# Mutating a minibinder against a CarD-like protein

The target is a CarD-like/TRCF RNAP-interacting domain-containing protein from Lachnospiraceae.

Target sequence: MKEYKVGDYLVHETNGVCTVDEIKEMALAGRGSEKLYYILAPVYHAKSQVVTPVQSEKVRIRDVKPKEELEKLYDEVLDLDIIEADNDRQRGEKYKEKIACFEPLELARVVKTVYTRRLIRIKEGKKVMAQDEKMLDIAGKKLFEEMAFSFHEDIDEVRNKFLGRIKID

Starting binder sequence: QLRYEPIEDKDLPIVRILARNLLRSEGINPDGIVLKYENGQLFVYTPEGYKVAVYLSDDSYTYKLLPQ

Modelled complex:
Amino acid sequence: MKEYKVGDYLVHETNGVCTVDEIKEMALAGRGSEKLYYILAPVYHAKSQVVTPVQSEKVRIRDVKPKEELEKLYDEVLDLDIIEADNDRQRGEKYKEKIACFEPLELARVVKTVYTRRLIRIKEGKKVMAQDEKMLDIAGKKLFEEMAFSFHEDIDEVRNKFLGRIKID
Amino acid sequence: QLRYEPIEDKDLPIVRILARNLLRSEGINPDGIVLKYENGQLFVYTPEGYKVAVYLSDDSYTYKLLPQ
């Protein structure tokens, strides 16, 4: 299990790319519960603070993926299978399952699925689905923030390039 | 953030400590804070009108200082 130091970067399952501002012993779970906590600052969300146990079995943290790995997503998205579902409820559950994988490739699958569905509905003159747009926002922020951070590039440019790879014809 | 968990009364002393820490780091006086639930969401208010939203997901707390 990797330990992070003050000044390190990490990806927090819920809060995305963070810096470690402080490592502090606290009794936050009541009497006799002293343990170490990371005090994290989300890179893309100012005036926010995340407090998470150094050794948590409930929340996951990991290294920022290297540029070499994440760059492959631009090509991988071309052949990435979209999520198939029998109905809107099942589809929503599958989106949540993929996001919970805590893996950029699975976030890319959600993004491709919802963006492909958007393009098809627009081509057919239909309204876009609110559920899909919410998932595009959630999965997209997680994916594109990490990619942009790792590449040292602008988030909007990364997002536009990635989405531009997704075609329906 | 797909879903946040409710924060229970037994955990409010922890919230107080951590909210005060965030306020201090932003140069805001942490004294006299009041914790309130509004529509199931926990907030921390200062006498001066600053407001911190508090979120719990698993065993990880997120504190966000809201714009005035």
């Amino acid at each position: 299990m990797k330990e992070y130091k003050v000044g390190d970067y990490l990806v927090h399952e819920t809060n995305g790319v963070c810096t470690v501002d402080e490592i502090k012993e606290m009794a936050l779970a009541g009497r006799g519960s002293e343990k170490l906590y990371y005090i994290l600052a989300p890179v893309y969300h100012a005036k926010s603070q995340v407090v998470t146990p150094v050794q948590s079995e409930k929340v996951r943290i990991r290294d920022v993926k290297p540029k070499e790995e994440l760059e492959k997503l631009y090509d991988e998205v071309l052949d990435l299978d979209i999520i198939e579902a029998d109905n809107d409820r099942q589809r929503g559950e599958k989106y949540k399952e993929k996001i919970a994988c805590f893996e950029p490739l699975e976030l890319a699958r959600v993004v491709k699925t919802v963006y492909t569905r958007r393009l098809i509905r627009i081509k057919e003159g239909k309204k876009v689905m609110a559920q899909d747009e919410k998932m595009l926002d959630i999965a997209g922020k997680k994916l594109f923030e990490e990619m942009a951070f790792s590449f040292h590039e602008d988030i909007d440019e990364v997002r536009n390039k990635f989405l531009g790879r997704i075609k329906i014809d | 953030q797909l879903r946040y968990e409710p924060i229970e009364d037994k955990d409010l002393p922890i919230v107080r400590i951590l909210a005060r820490n965030l306020l201090r780091s932003e140069g805001i006086n942490p004294d006299g804070i009041v914790l309130k639930y509004e529509n199931g969401q926990l907030f921390v208010y200062t006498p001066e009108g600053y407001k911190v939203a508090v979120y719990l997901s698993d065993d990880s707390y997120t504190y966000k200082l809201l714009p005035q």

All structures and outcomes here are computed rather than measured, and real binding may differ.

## K64T

Is K64T predicted to raise the starting binder's affinity?

Result: No, predicted affinity is essentially unchanged. On binder strand 4, K64 only grazes target K47 and S48. Threonine adds a hydrogen bond to that serine, with no evident benefit. The starting design remains the reference, the running best from which each candidate is made and against which it is judged.

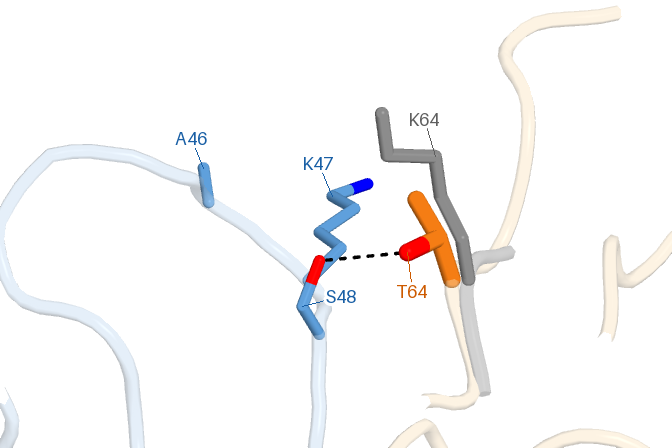
K64T beside target A46, K47 and S48, with the old side chain in gray, the new one in orange and target residues in blue. Dashes in these pictures mark polar contacts in a single prediction; the text follows the consensus of the predictions, so the two can differ.

## D59W

Does D59W help, hurt or make no difference?

Result: It hurts predicted binding badly. From a binder loop, D59 rests against target P53 and K58 and hydrogen-bonds to target S56. With tryptophan, the binder cannot be placed reliably. The loop probably needs a compact hydrogen-bond acceptor, a role the bulky indole cannot fill.

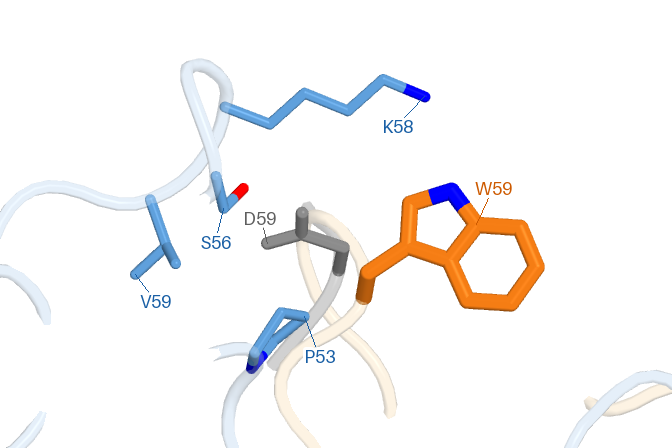
D59W with target P53, S56, K58 and V59.

## Q1V

What is the verdict on Q1V: tighter, looser or the same binding?

Result: About the same, as modelled. The binder's first residue brushes target T14 and I138 as glutamine, and only I138 as valine. Elsewhere, binder E26 and S60 gain contacts with target K47 and T52, respectively. This terminal side chain seems to matter little, and Q1 stays.

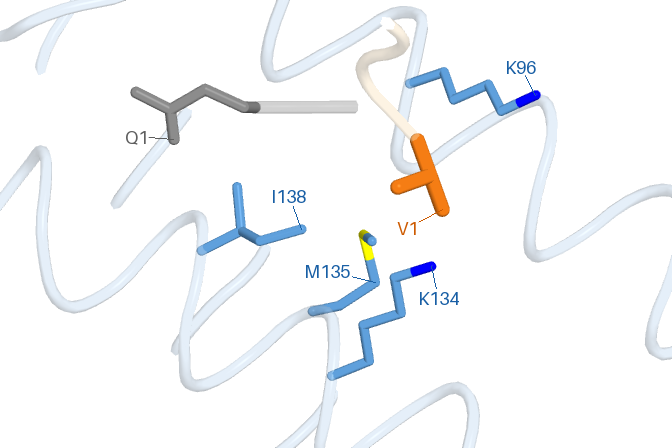
Q1V near target K96, K134, M135 and I138, with the old binder laid onto the new pose.

## L18V

What is the binding outcome of L18V?

Result: A predicted reduction. L18, on binder helix 1, lies against a hydrophobic patch formed by target M26, L28 and V51. The valine candidate has no dependable placement on the target. Valine is also hydrophobic, but it may be too short to reach the patch, and it is less suited to a helix.

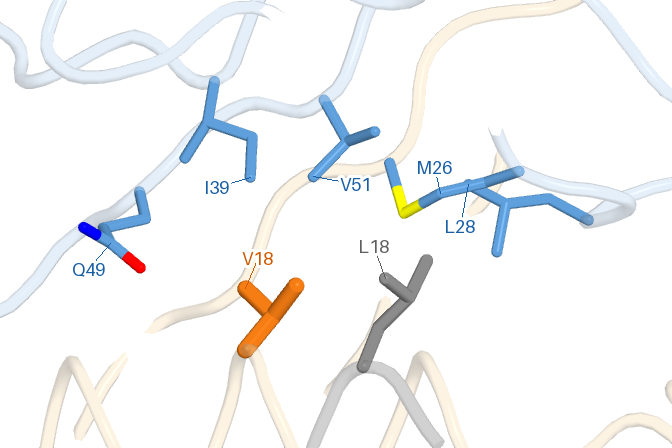
L18V with target M26, L28, I39, Q49 and V51.

## K64L

Does K64L make this a better binder?

Result: No, it is predicted to make a worse one. Lysine has only glancing contact with target K47 and S48, yet leucine leaves the complex uncertain, so lost contacts hardly explain the drop. Since threonine is tolerated, this binder position may prefer a polar side chain.

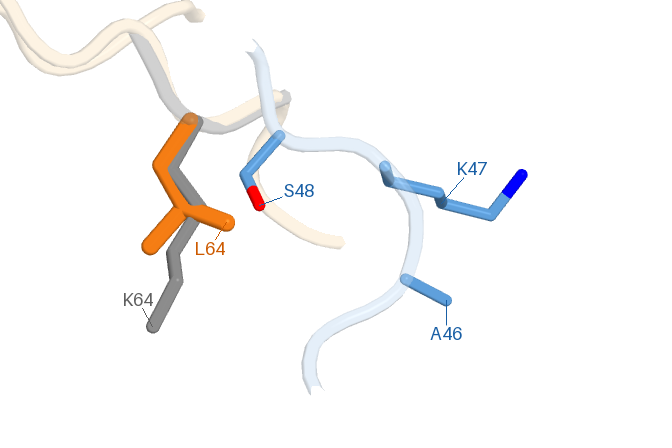
K64L beside target A46, K47 and S48.

## L18Y

Should we expect the L18Y candidate to keep, gain or lose binding?

Result: It is expected to keep it. Tyrosine still meets target M26 and V51 and trades L28 for I39. Binder S60 and Y63 gain packing, while binder L2 loses target M135 and I138. Set beside valine, this suggests that position 18 needs reach and can accept a ring. With no net gain, L18 stays.

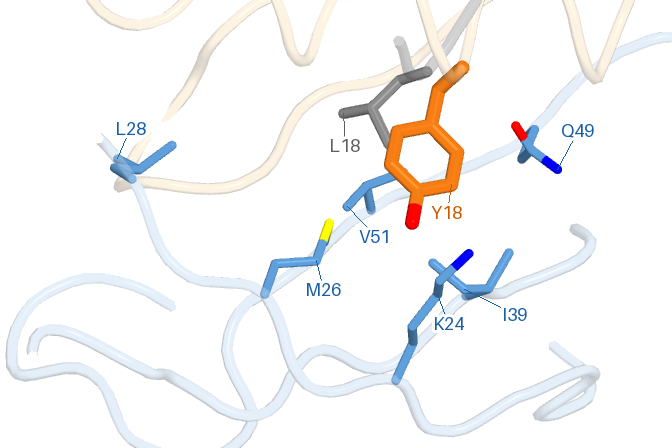
L18Y among target K24, M26, L28, I39, Q49 and V51.

## Y63F

Is Y63F a mutation that gains affinity?

Result: Yes, predicted affinity improves greatly. On binder strand 4, either residue makes the same backbone hydrogen bond with target Q49, and the only added contact is between binder S60 and target T52. That does not explain so large a gain. One possibility is that the tyrosine hydroxyl is costly to shield from water. Y63F is carried forward in the new reference.

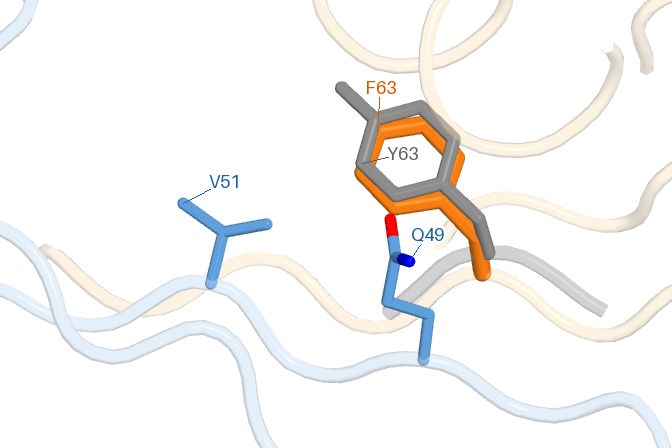
Y63F with target Q49 and V51.

## R3E

How would you rate R3E: helpful, harmful or neutral?

Result: Neutral in the prediction. Binder loop residue R3 has no consistent partner in this reference, whereas glutamate forms a salt bridge with target K96. Salt bridges often gain little when water competes for both charges, which may apply here. The mutation is not kept.

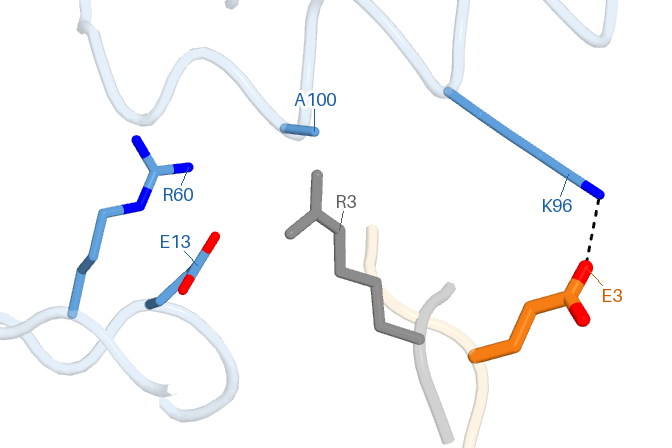
R3E with target E13, R60, K96 and A100.

## I14A

Is binding tighter, looser or the same with I14A?

Result: Tighter, as computed. On binder helix 1, alanine keeps the contact that isoleucine makes with target L28, and binder I17 now reaches that leucine too. The smaller, helix-favoring residue may let the helix settle against the target. I14A joins Y63F in the reference.

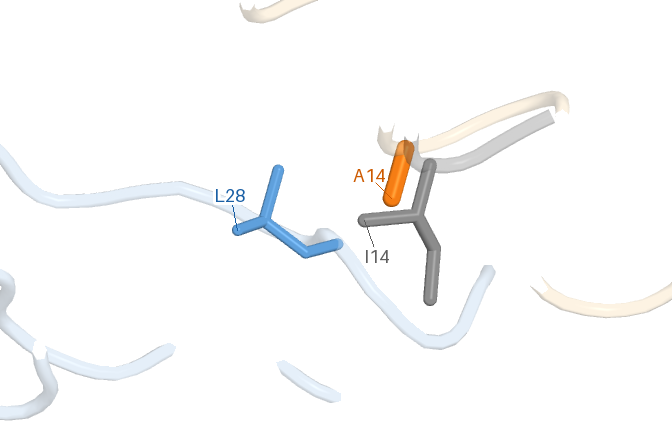
I14A beside target L28.

## E26N

What happens to binding with E26N?

Result: No meaningful shift is predicted. On binder helix 1, a salt bridge to target K47 gives way to a hydrogen bond with the backbone of target A46. Binder A14 and L18 gain contacts while binder L2 and Y4 lose some, so the changes may cancel. E26 stays.

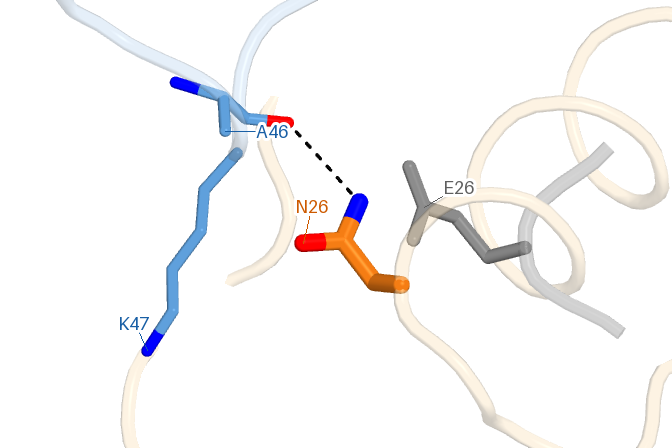
E26N with target A46 and K47.

## K64N

Is the binder any better with K64N?

Result: No, it is predicted to be much the same. Where lysine skims the target, asparagine lies against target H45 and hydrogen-bonds to target S48. As with threonine, a polar replacement is accepted, but its extra contacts bring no advantage. The reference stands.

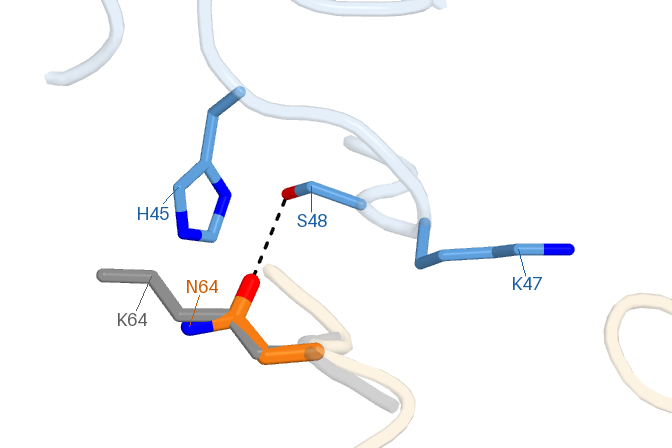
K64N with target H45, K47 and S48.

## Y61H

Would you expect Y61H to keep, gain or lose binding?

Result: It is expected to lose a great deal. Y61, on binder strand 4, pairs through its backbone with target V51, and the histidine candidate yields no trustworthy bound arrangement. Histidine has the same backbone groups, so the cause presumably lies in its smaller, more polar ring, which may support the strand less well.

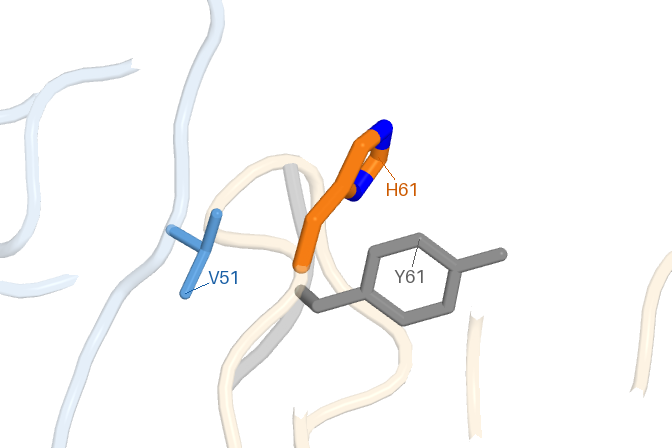
Y61H beside target V51, with the candidate laid onto the earlier design's pose.

## Y61I

Does Y61I increase affinity?

Result: No, it sharply reduces predicted affinity. The backbone bond to target V51 survives, and binder E26 and F63 gain packing. However, binder L2 loses target K96 and I99, and binder Y4 loses target T14. Since both histidine and a hydrophobic, strand-favoring residue fare poorly, tyrosine's large ring may help maintain the binder's shape. Y61 stays.

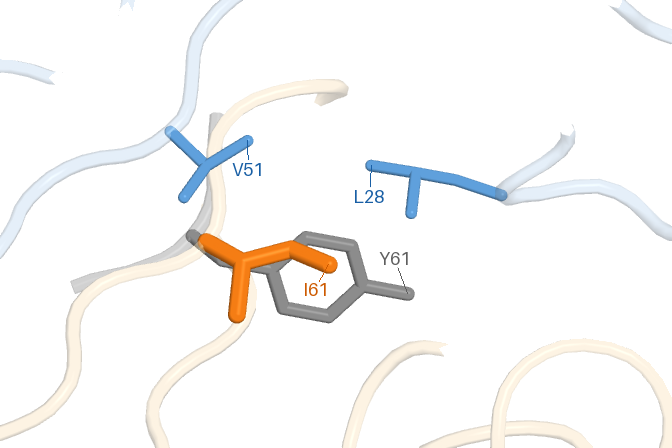
Y61I with target L28 and V51.

## S60L

Does S60L help, hurt or leave things as they are?

Result: It hurts severely in the prediction. S60, on binder strand 4, hydrogen-bonds to target H12 and the backbone of target V51 while nestling against target T52 and V59. With leucine, no convincing complex emerges. Leucine has no hydroxyl and is probably too large for this space.

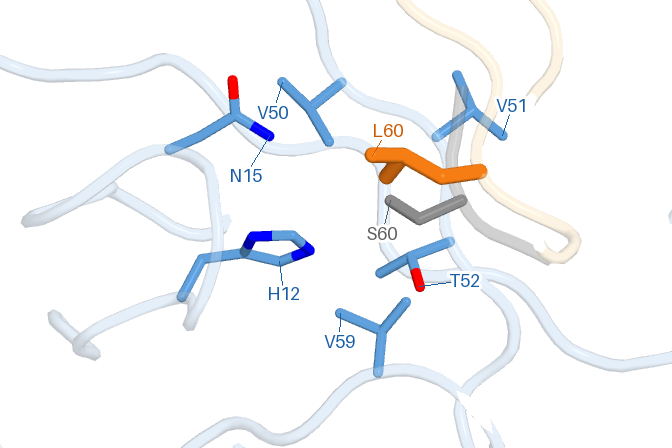
S60L among target H12, N15, V50, V51, T52 and V59.

## D58Q

What is your verdict on D58Q: tighter, looser or the same?

Result: Modelled binding is about the same. Both residues rest against target K58 from a binder loop, and glutamine adds a hydrogen bond to the backbone of target V59. The negative charge appears dispensable, but replacing it brings no clear gain, so D58 stays.

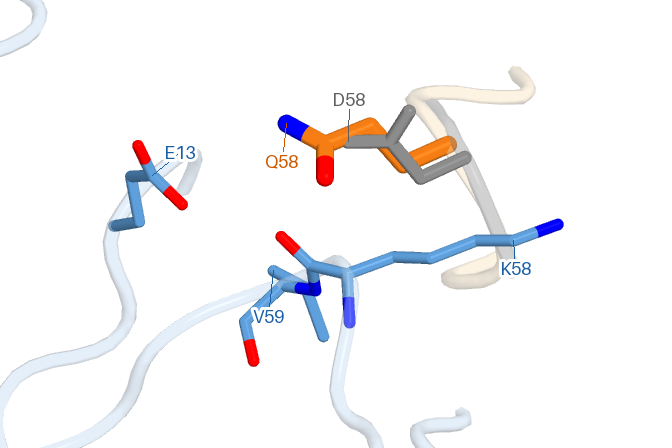
D58Q with target E13, K58 and V59.

## K64E

How does binding respond to K64E?

Result: There is no meaningful predicted shift. In place of lysine's faint contacts with target K47 and S48, glutamate touches and hydrogen-bonds to target H45. Even charge reversal is tolerated, which suggests that polarity matters more than charge at this binder position. The reference keeps K64.

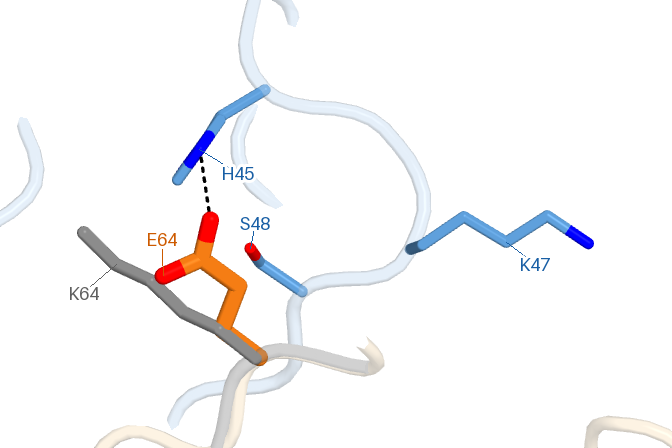
K64E with target H45, K47 and S48.

## R3F

Does R3F give us a better binder?

Result: No, the prediction is about level. In the current reference, binder R3 forms a salt bridge with target E13, while phenylalanine leans on target K96 instead. Positive, negative and aromatic residues fare alike here, so none of their contacts seems decisive. R3 stays.

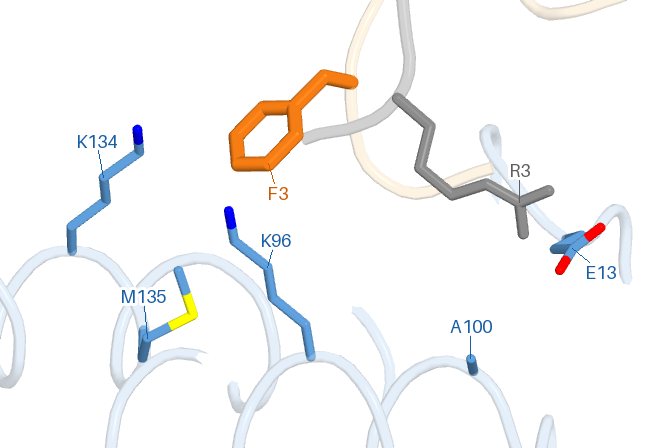
R3F with target E13, K96, A100, K134 and M135.

## L22F

Is the L22F candidate likely to keep, gain or lose binding?

Result: It is predicted to gain binding. From binder helix 1, leucine meets only target Q49, whereas phenylalanine spans target K47, S48 and Q49. Binder S25 also gains a hydrogen bond to target Q49. The broad ring probably covers this stretch better, since even polar residues offer carbon atoms to pack against. L22F enters the reference.

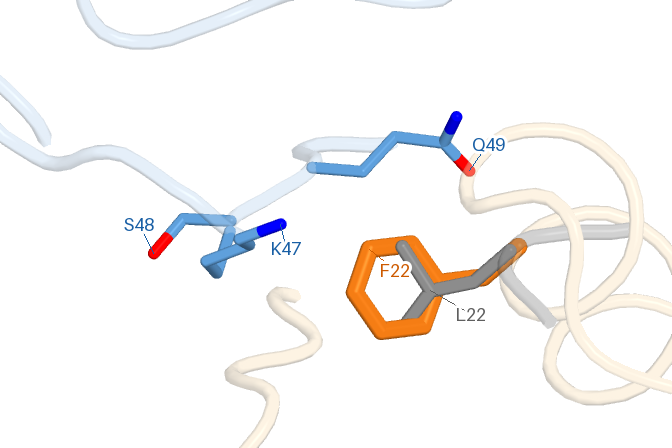
L22F with target K47, S48 and Q49.

## A14I

Is A14I an affinity-raising mutation?

Result: No, predicted affinity hardly moves. The restored isoleucine still touches target L28, while binder I17 loses that contact and binder S60 loses target V59. Alanine's earlier advantage is not apparent with binder F22 present, so it may depend on context, though the contacts do not show why. A14 stays.

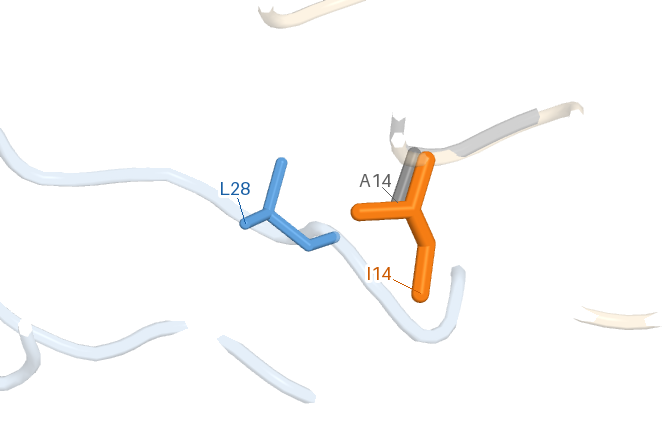
A14I beside target L28.

## What this target wants from a binder

The best design overall is I14A+L22F+Y63F. It is predicted to bind far better than the start, and its interface is modelled with confidence.

Final sequence: QLRYEPIEDKDLPAVRILARNFLRSEGINPDGIVLKYENGQLFVYTPEGYKVAVYLSDDSYTFKLLPQ

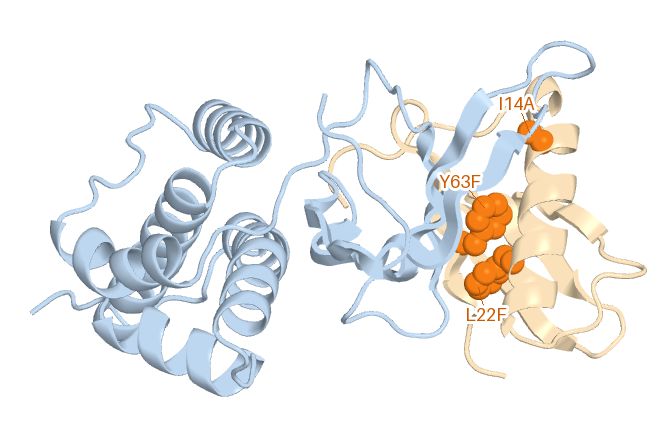
The whole final complex, with the target in pale blue, the binder in pale orange and the side chains of I14A+L22F+Y63F as orange spheres.

The predictions favor an interface built on binder strand 4, where the backbones of Y61, F63 and L65 pair with target V51, Q49 and K47, respectively. Side chains matter here too: the binder does best with tyrosine at 61 and phenylalanine at 63. Alongside, it benefits from small hydrogen-bonding residues, with D59 reaching target S56 and S60 reaching target H12.

On binder helix 1, the predictions favor leucine or tyrosine at 18 against the patch around target M26 and V51, and phenylalanine at 22 across target K47 to Q49. Alanine at 14 suits target L28, although isoleucine does about as well once binder F22 is present.

Binder positions 1, 3, 26 and 58 tolerate the mutations tried, and position 64 accepts several polar residues, but new hydrogen bonds or salt bridges at these sites bring no predicted gain. The predictions argue against bulky hydrophobic residues at binder positions 59 and 60, histidine or isoleucine at 61, valine at 18 and leucine at 64.